Sequence changes in a nanobody modelled against a bacterial DUF2237 domain-containing protein

An arginine on a helix, set among leucines and glutamines, is the most distinctive residue of this site: it offers a positive charge for an acidic side chain to pair with, in surroundings that are otherwise greasy or neutral. It belongs to a bacterial DUF2237 domain-containing protein, the target here, and the binder is a nanobody. Every structure and every outcome below is computed; none comes from a binding experiment. Residues are numbered sequentially along each chain.

Target sequence: MDPRQERPERPERPERNVLGGELQPCGTDPMTGFHRDGSCRCGPEDIGLHAVCAVMTREFLDHQRAVGNDLETPRPEFGFPGLVPGDRWCVVALRWLQAHQAGAAAPVVLSCTSERALEFIPLEMLQQHRVDVPEDASSLEE

Starting nanobody: QVQLQESGGGLVQAGGSLRLSCAASGNIFGNNAMGWYRQAPGKEREFVAAILDNDFTAYADSVKGRFTISRDNAKNTVYLQMNSLKPEDTAVYYCASDSSRYWGQGTQVTVSS

Predicted structure:
């Protein structure tokens, strides 16, 4: 018998996005998520809550580097590819909140952002930075 | 890969103080956040406090103003200073890290009237 127990999995209910809908995949190129499956699903192991599906910007990446979170340098030994502006990434909720307080919040994709983010971040705050558009308006050219 | 060791629990009178410690060892790369959860008998485990490696913090409403989380990056250790303790703070306190998949045994805090 193993005296240690794994952290229990979340209840059988699927994790939802902050809009109350089905949590959508955040991105696979780069492959993101606490579980590296493209999803910002947190699960019981994820105390940092890699819940916020954010679109990397120069401002956010620079801010994160300045506060000790280098998201740009690849770390192949850990499967971390390094991020560039435009990449989608499941960001630790408190990291996003810290950036927001500094005026450097990255845009967020709400349909891909886990409801768990609401434990630390008011929905109104996330909505101010949403980039979920209804659709690419028939490739309006540009 | 990260191993966590909680300590500092005990029995204290209401209004008293305790300081919990959690030392992290092993491969701590990507250890962005550490924090504390607690679980009282018959209740679900609940969030208490979290801290990033750059000292940005968050607290549960029930402990704001009474508990302070801090960390010493040189020792890979986080602390929870618990002041003005109340009987409802009685619980097993678990350290957690985003680089560890296991709950440990925790440390028991008992606040008597």
């Amino acid at each position: 018998m193993d005296p240690r127990q794994e952290r229990p999995e979340r209840p059988e209910r699927p994790e939802r996005n902050v809009l109350g809908g089905e949590l959508q995949p955040c991105g696979t190129d780069p492959m993101t998520g606490f579980h590296r499956d493209g999803s910002c699903r947190c699960g019981p192991e994820d105390i940092g809550l890699h819940a916020v599906c954010a679109v990397m910007t120069r401002e956010f990446l620079d801010h994160q580097r300045a506060v000790g979170n280098d998201l740009e340098t690849p770390r192949p030994e850990f499967g971390f590819p390094g991020l560039v502006p435009g990449d989608r990434w499941c960001v630790v909720a408190l990291r996003w909140l810290q950036a927001h307080q500094a005026g450097a919040a990255a845009p967020v994709v709400l349909s891909c952002t886990s409801e768990r983010a609401l434990e630390f971040i008011p929905l109104e705050m996330l909505q101010q930075h949403r980039v979920d558009v209804p659709e690419d308006a028939s490739s309006l050219e540009e | 890969q990260v191993q966590l060791q909680e300590s500092g629990g005990g029995l204290v009178q209401a209004g008293g103080s305790l300081r919990l410690s959690c030392a992290a060892s092993g491969n701590i790369f990507g250890n962005n956040a550490m924090g504390w959860y607690r679980q009282a008998p018959g209740k679900e485990r609940e969030f208490v406090a979290a801290i990033l490696d750059n000292d940005f913090t968050a607290y549960a409403d029930s402990v704001k103003g009474r508990f302070t989380i801090s960390r010493d990056n040189a020792k890979n250790t986080v602390y929870l200073q618990m002041n003005s303790l109340k009987p409802e703070d009685t619980a097993v306190y678990y350290c957690a890290s985003d680089s560890s998949r296991y709950w440990g045994q925790g440390t028991q805090v008992t606040v008597s009237s």

The arginine is R95 of the target. In the starting model, the binder's D53 forms a salt bridge with it, N32 hydrogen-bonds to it, and L52 lies against it and the target's L94. Nearby, F56 covers the target's L94, L97, Q98 and Q101, while N54 hydrogen-bonds to Q98 and to the backbone of V67. On the target's loops, I47 meets the binder's Y37 and A96. F47 and A58 of the binder reach F120 of the target, and Y102 rests on its E6. This nanobody is the first parent, and each round is compared with the parent of the moment.

The first round makes two changes, A58->G and A96->G. In the parent, A58 sits against the target's L94 and F120, and A96 against its I47. The double variant is expected to be a stronger binder and becomes the parent. Both glycines only graze their old partners, L94 and I47, but W103 of the binder now rests on I47. The smaller residues may leave room for that contact, though the round does not show which glycine matters.

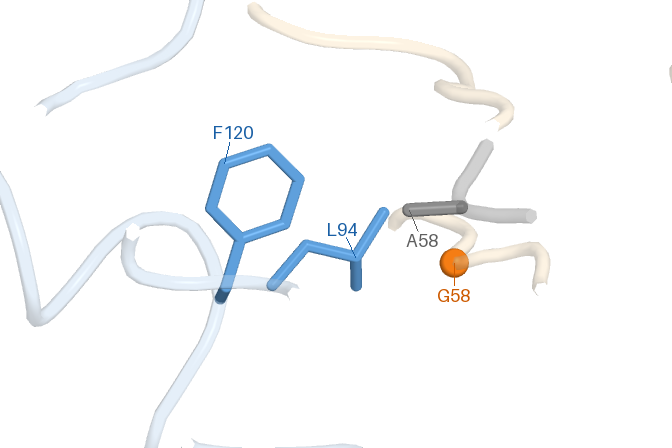
Close-up of A58->G, with the old side chain in gray, the new one in orange, and target residues L94 and F120 in blue. Dashes in these pictures mark polar contacts in a single prediction; the discussion ignores those that don't recur across predictions.

The second round combines L52->I with F56->Y. L52 touches the target's L94 and R95; F56 spans L94, L97, Q98 and Q101. The pair scores below the parent, which is kept. I52 holds its contacts and adds Q98, and Y56 keeps the phenylalanine's contacts and adds a hydrogen bond to Q101. N54, however, loses its hydrogen bonds to V67 and Q98, a plausible cost of the rearrangement, whichever change sets it off.

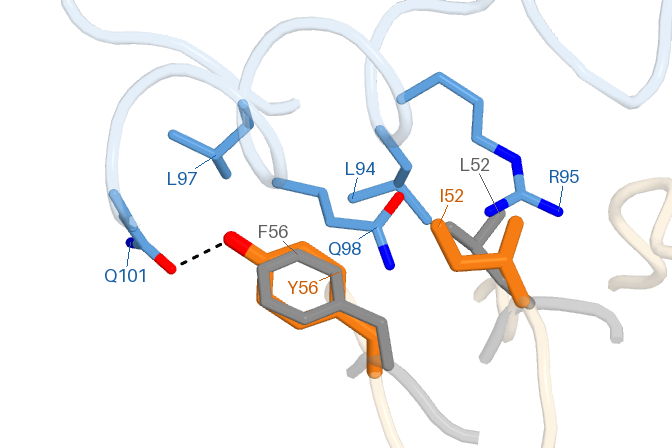
Close-up of L52->I and F56->Y, with target residues L94, R95, L97, Q98 and Q101.

Next comes F56->N alone, at the aromatic residue that covers L94, L97, Q98 and Q101. The change is predicted to be severely harmful, and the parent stays. The model no longer places N56 dependably against the target. Asparagine is small and polar, so it probably cannot replace the greasy surface that phenylalanine lays over the two leucines.

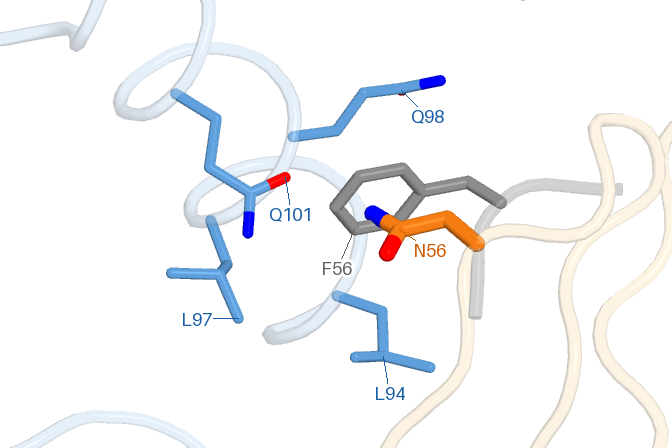
Close-up of F56->N, with target residues L94, L97, Q98 and Q101.

The fourth round tests F56->Y by itself, against the same four target residues. It is predicted to be harmless: the variant scores about level with the parent, which is retained. Y56 still covers L94 and Q98 and hydrogen-bonds to Q101, but loses L97 and its packing against Q101. The ring is preserved, which likely explains the tolerance. Since this change alone costs little, the shortfall in the second round points towards L52->I, or towards the combination.

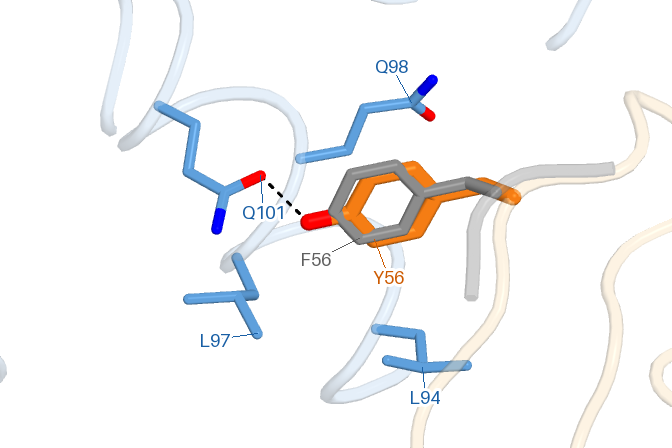
Close-up of F56->Y, with target residues L94, L97, Q98 and Q101.

Three changes follow together: N54->Y, D98->S and R101->S. N54 hydrogen-bonds to Q98 and the backbone of V67. D98 hydrogen-bonds to the backbone of the target's G48, although the target's own acidic D46 is close by, and R101 grazes E45. The triple variant is expected to be a weaker binder and is set aside. Y54 and S101 find no lasting partner, S98 only skims I47, G48 and H50, F56 loses L94, and the whole binder shifts. The loss of N54's and D98's hydrogen bonds may contribute, but the three effects cannot be separated.

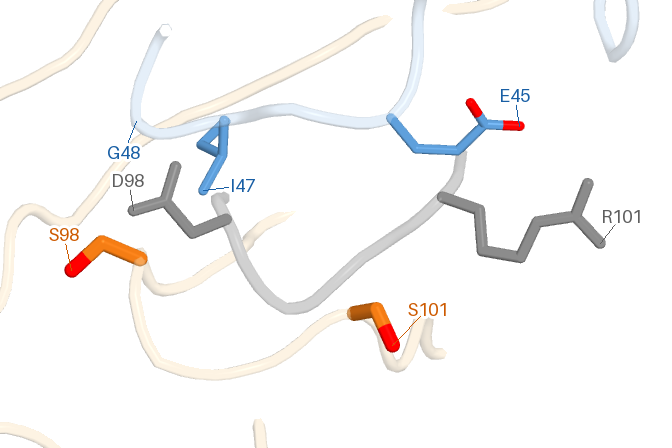
Close-up of D98->S and R101->S, with target residues E45, I47 and G48.

The sixth round is a single change, A33->Q, at a residue that merely grazes the target's G48. Predicted affinity is higher, and Q33 is carried forward. The longer, polar side chain hydrogen-bonds to the backbone of I47, and the binder's F47 gains contact with the target's E119. Reaching a backbone partner that alanine cannot engage is the likely benefit.

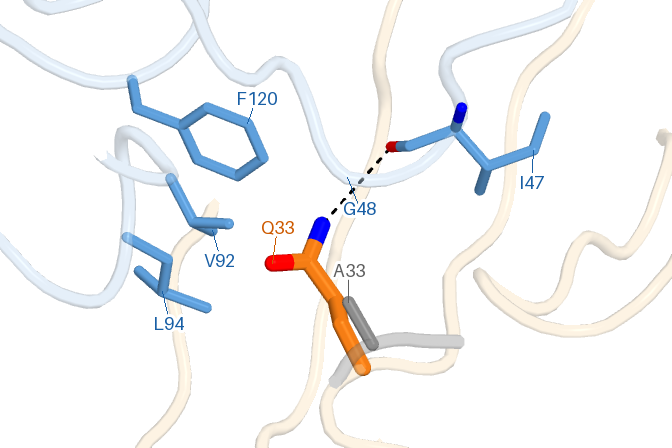
Close-up of A33->Q, with target residues I47, G48, V92, L94 and F120.

N32->Y and F56->Q are then made together. N32 hydrogen-bonds to R95, and F56 has its usual place over L94, L97, Q98 and Q101. The outcome is a much weaker predicted binder, so the parent is unchanged. Neither new side chain is placed reliably. Like asparagine before it, glutamine at position 56 is polar and lacks a ring, which probably hurts; what N32->Y adds is unknown.

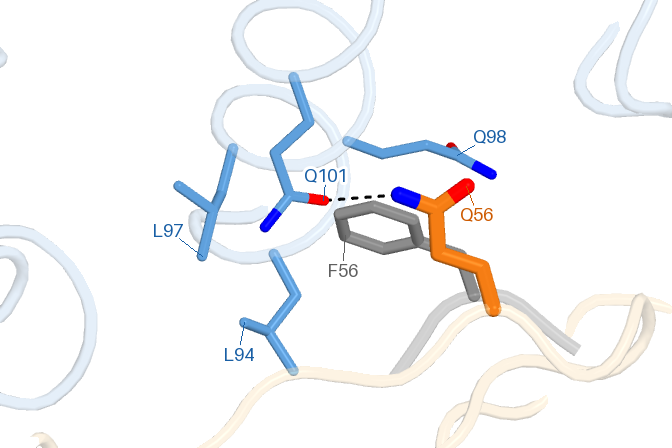
Close-up of F56->Q, with target residues L94, L97, Q98 and Q101.

Round eight pairs F29->I with N54->E. F29 has no lasting contact with the target in this parent, whereas N54 hydrogen-bonds to Q98 and the backbone of V67. The variant scores below the parent and is not kept. The binder moves, E54 finds no stable partner, and D53 loses its salt bridge with R95. F47 also lets go of E119, and A50 of F120, while L52 gains Q98. One possible reason is that E54 and its neighbour D53, both negative, repel each other.

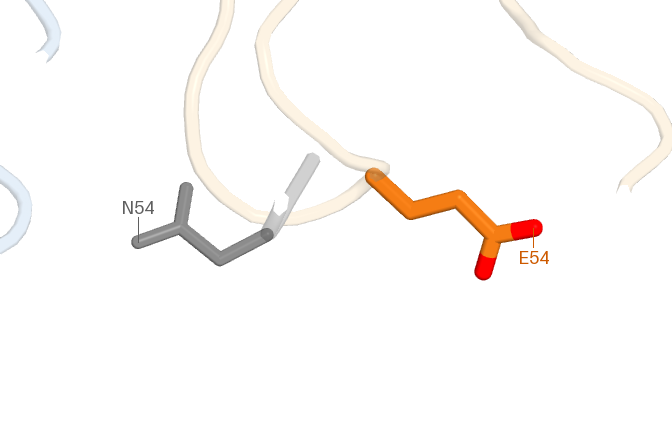
Close-up of N54->E, with the old binder laid onto the new pose and no target residue near enough to be drawn.

The ninth round brings D53->P, N54->E and G96->A. D53 holds the salt bridge with R95, N54 has its hydrogen bonds to V67 and Q98, and G96 grazes I47. The combination is expected to be a stronger binder, and all three changes enter the parent. E54 now forms the salt bridge with R95 and hydrogen-bonds to Q98, P53 just brushes R95, and A96 again sits against I47. Q33 gives up its hydrogen bond to the backbone of I47. With only one acid left in the pair, E54 may be freer to engage the arginine, though the share of each change is unresolved.

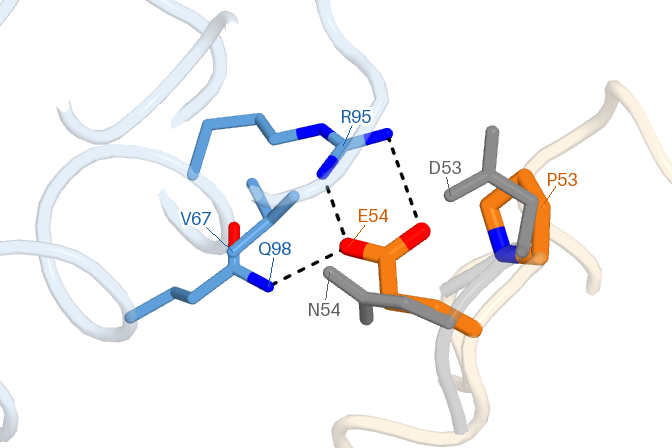
Close-up of D53->P and N54->E, with target residues V67, R95 and Q98.

L52->Y and Y102->F come next. L52 lies against L94 and R95, and Y102 skims the target's Q5. Predicted affinity is far lower, and the parent stands. Y52 still touches L94 and R95, but F102 has no steady contact, and elsewhere F47 loses E119, A50 loses F120 and F56 loses L97. Tyrosine is much bulkier than leucine and may push these neighbours away, but the second change prevents a firm assignment.

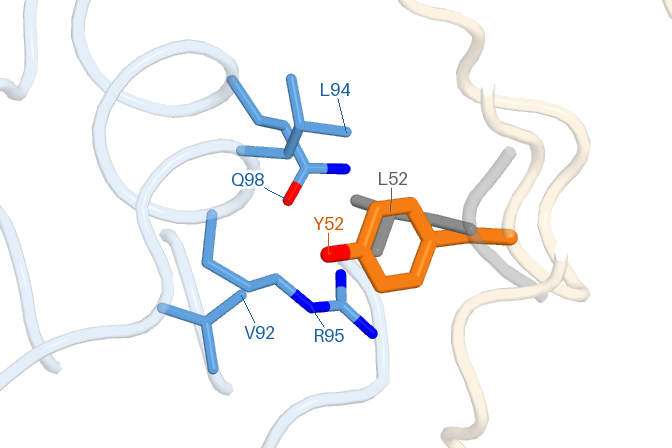
Close-up of L52->Y, with target residues V92, L94, R95 and Q98.

Position 56 is tested alone again in F56->W, starting from the same contacts with L94, L97, Q98 and Q101. This change is predicted to be strongly harmful and is dropped. W56 stays on the two glutamines but leaves both leucines, while F47 loses E119 and A50 loses F120. Tryptophan is aromatic, so a ring is not enough; its larger size is the probable problem.

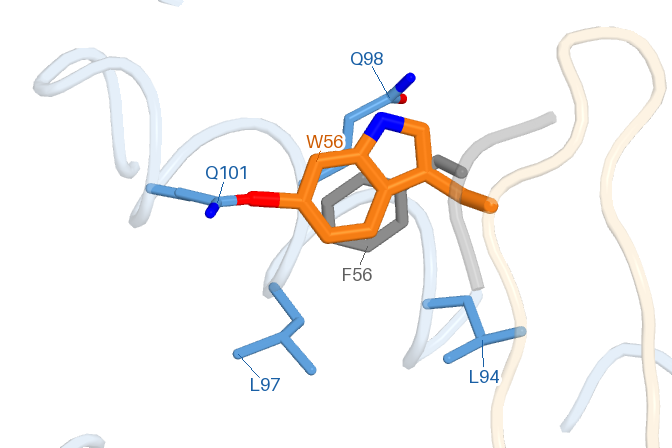
Close-up of F56->W, with target residues L94, L97, Q98 and Q101.

The twelfth round joins E54->S, F56->L and G58->S. E54 forms the salt bridge with R95 and a hydrogen bond to Q98, F56 covers its four residues, and G58 grazes L94 and F120. The triple variant scores far below the parent, which remains in place. S54 keeps only the hydrogen bond to Q98, L56 reaches just L97 and Q98, and S58 presses on L94 and F120. The binder shifts: N31 gains contact with G68 and a hydrogen bond from its own backbone to R95, and L52 gains Q98, but F47 loses E119 and A50 loses F120. Serine carries no charge to pair with R95, a likely part of the loss.

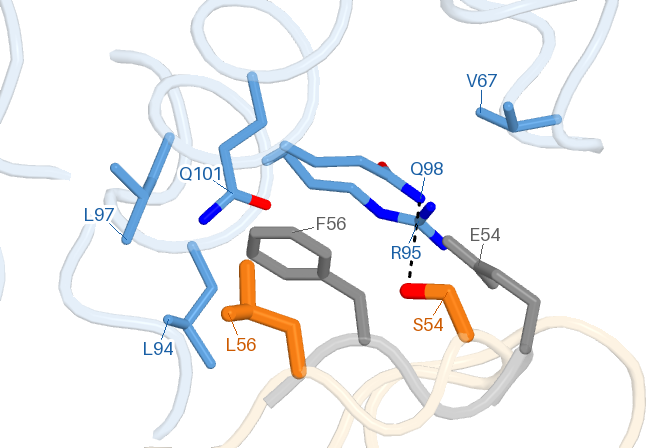
Close-up of E54->S and F56->L, with target residues V67, L94, R95, L97, Q98 and Q101.

G58->E, D98->N and Y102->L are introduced together next. All three old residues touch the target only lightly: G58 at L94 and F120, D98 at I47 and G48, and Y102 at Q5. Even so, the variant is expected to be a much weaker binder, and nothing is carried over. E58 rests on L97, N98 on G48, and L102 on nothing steady. In the shifted pose Q33 gains L94 and L52 gains Q98, but Y37 loses its hydrogen bond to the backbone of I47, F47 loses E119 and A50 loses F120. A charged side chain against a leucine is a poor match and may contribute.

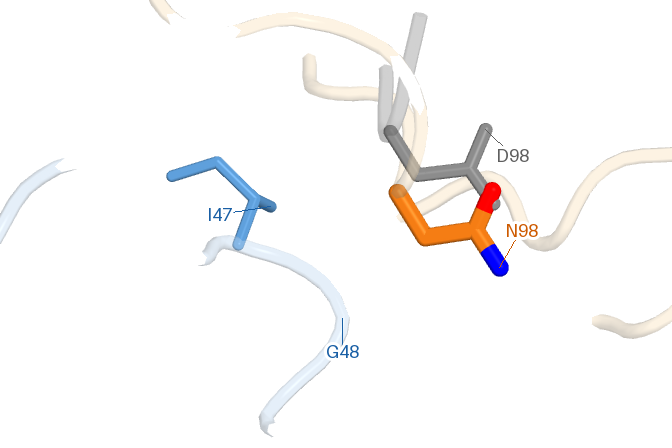
Close-up of D98->N, with target residues I47 and G48.

Round fourteen makes F29->I and T57->A. F29 has no lasting target contact, and T57 only grazes L94. The pair is predicted to be helpful and becomes the parent. I29 remains without a partner and A57 still grazes L94; the one listed gain is L52 reaching Q98. The contacts offer little to explain the improvement, and neither change can be credited alone.

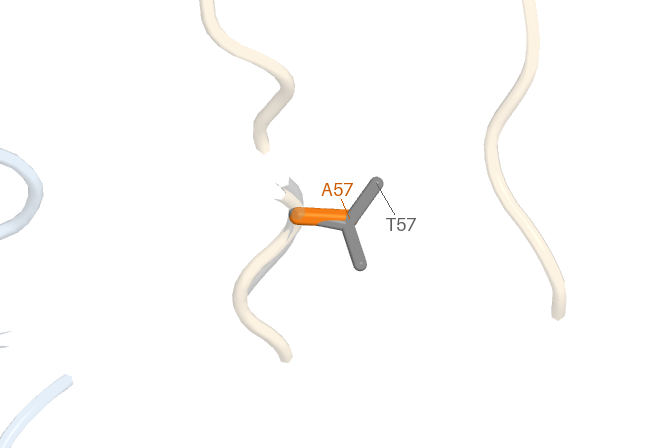
Close-up of T57->A, with no target residue near enough to be drawn.

D55->G follows, at a position with no steady contact with the target. The variant scores about the same as the parent, which is kept. G55 also stands clear of the target, so an almost neutral result is unsurprising.

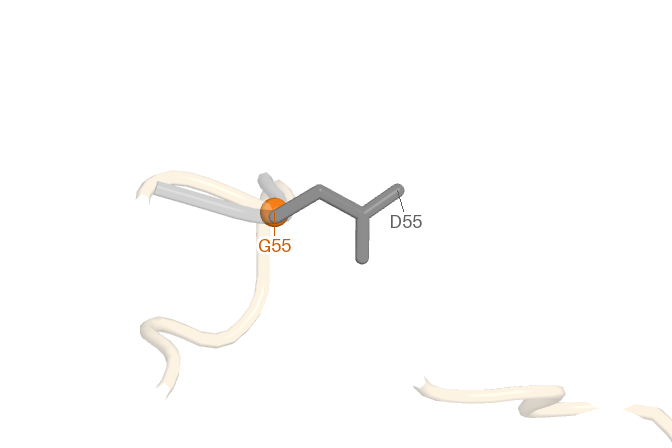
Close-up of D55->G, with no target residue near enough to be drawn.

The sixteenth round combines Q33->N with D98->V. Q33 lightly touches I47, G48, V92, L94 and F120, and D98 touches I47 and G48. Predicted affinity is far lower, and the parent holds. N33 makes no steady contact, V98 still grazes I47 and G48, and the binder shifts. Asparagine is shorter than glutamine and may fall short of these residues, while valine removes the charge of D98; either could matter.

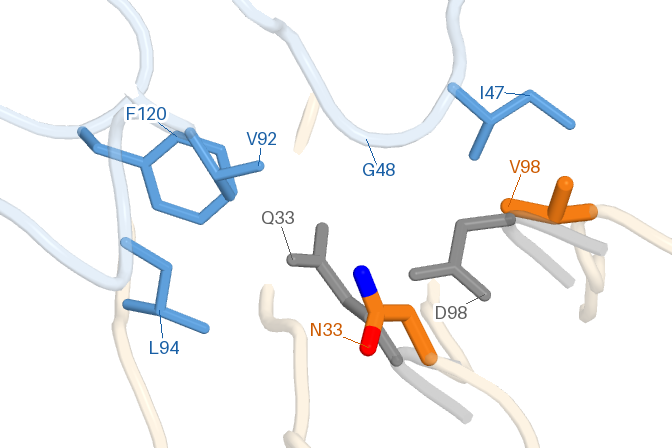
Close-up of Q33->N and D98->V, with target residues I47, G48, V92, L94 and F120.

The seventeenth round makes P53->D and R101->G. P53 brushes R95, and R101 brushes the target's E45. The double variant is predicted to be much the weaker binder, and the parent is unchanged. D53 has no lasting contact, and G101 grazes only Q5. The change restores an acid beside E54, where repulsion may again be unfavourable; glycine also removes a positive charge near E45.

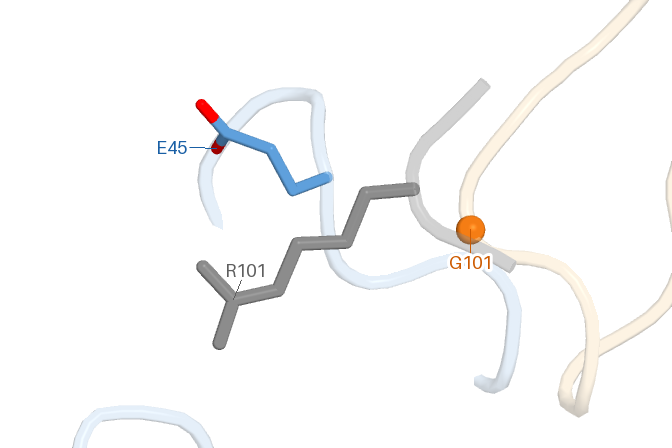
Close-up of R101->G, with target residue E45.

The best design overall is therefore the parent set in round fourteen. Relative to the start it carries F29->I, A33->Q, D53->P, N54->E, T57->A and A58->G, with position 96 back to alanine, and it scores far above the starting nanobody.

Final nanobody: QVQLQESGGGLVQAGGSLRLSCAASGNIIGNNQMGWYRQAPGKEREFVAAILPEDFAGYADSVKGRFTISRDNAKNTVYLQMNSLKPEDTAVYYCASDSSRYWGQGTQVTVSS

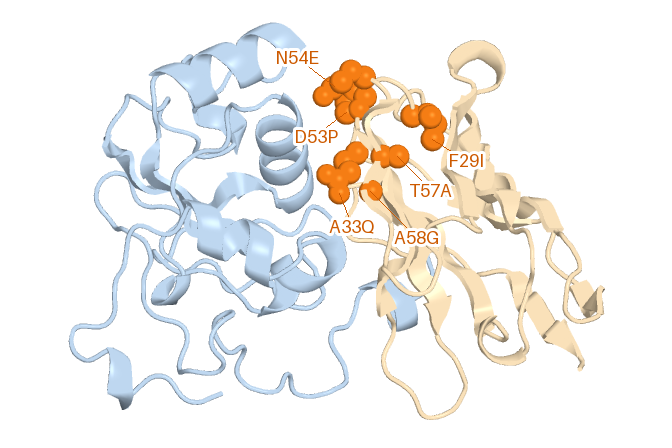
The whole final complex, with the target in pale blue, the binder in pale orange, and side chains that differ from the start as orange spheres.

In the final model, this target wants a greasy surface with one well-placed negative charge. The predictions favor phenylalanine at position 56, over L94, L97, Q98 and Q101. Tyrosine is tolerated there, asparagine and tryptophan are strongly disfavored on their own, and glutamine and leucine appear only in poor combinations. Leucine is favored at position 52, against L94, R95 and Q98; isoleucine and tyrosine both occur in weaker variants, though never alone.

For R95, the predictions favor glutamate at position 54, which also hydrogen-bonds to Q98, with proline rather than aspartate at position 53. Two adjacent acids are best avoided, as both rounds that pair them score lower, albeit with other changes present. Glycine at position 58 is the safest choice, since serine and glutamate there accompany large predicted losses.

Around I47, the predictions favor keeping Y37 and W103, with a small residue at position 96; both alanine and glycine appear in improved designs. F47 and A50 cover F120, and their contacts vanish in several weaker variants. Glutamine suits position 33, and shortening it to asparagine is risky. D98, R101 and Y102 are better left alone: every replacement tried falls in a weaker combination, although none is tested singly. Position 55, by contrast, appears free to vary, at least to glycine.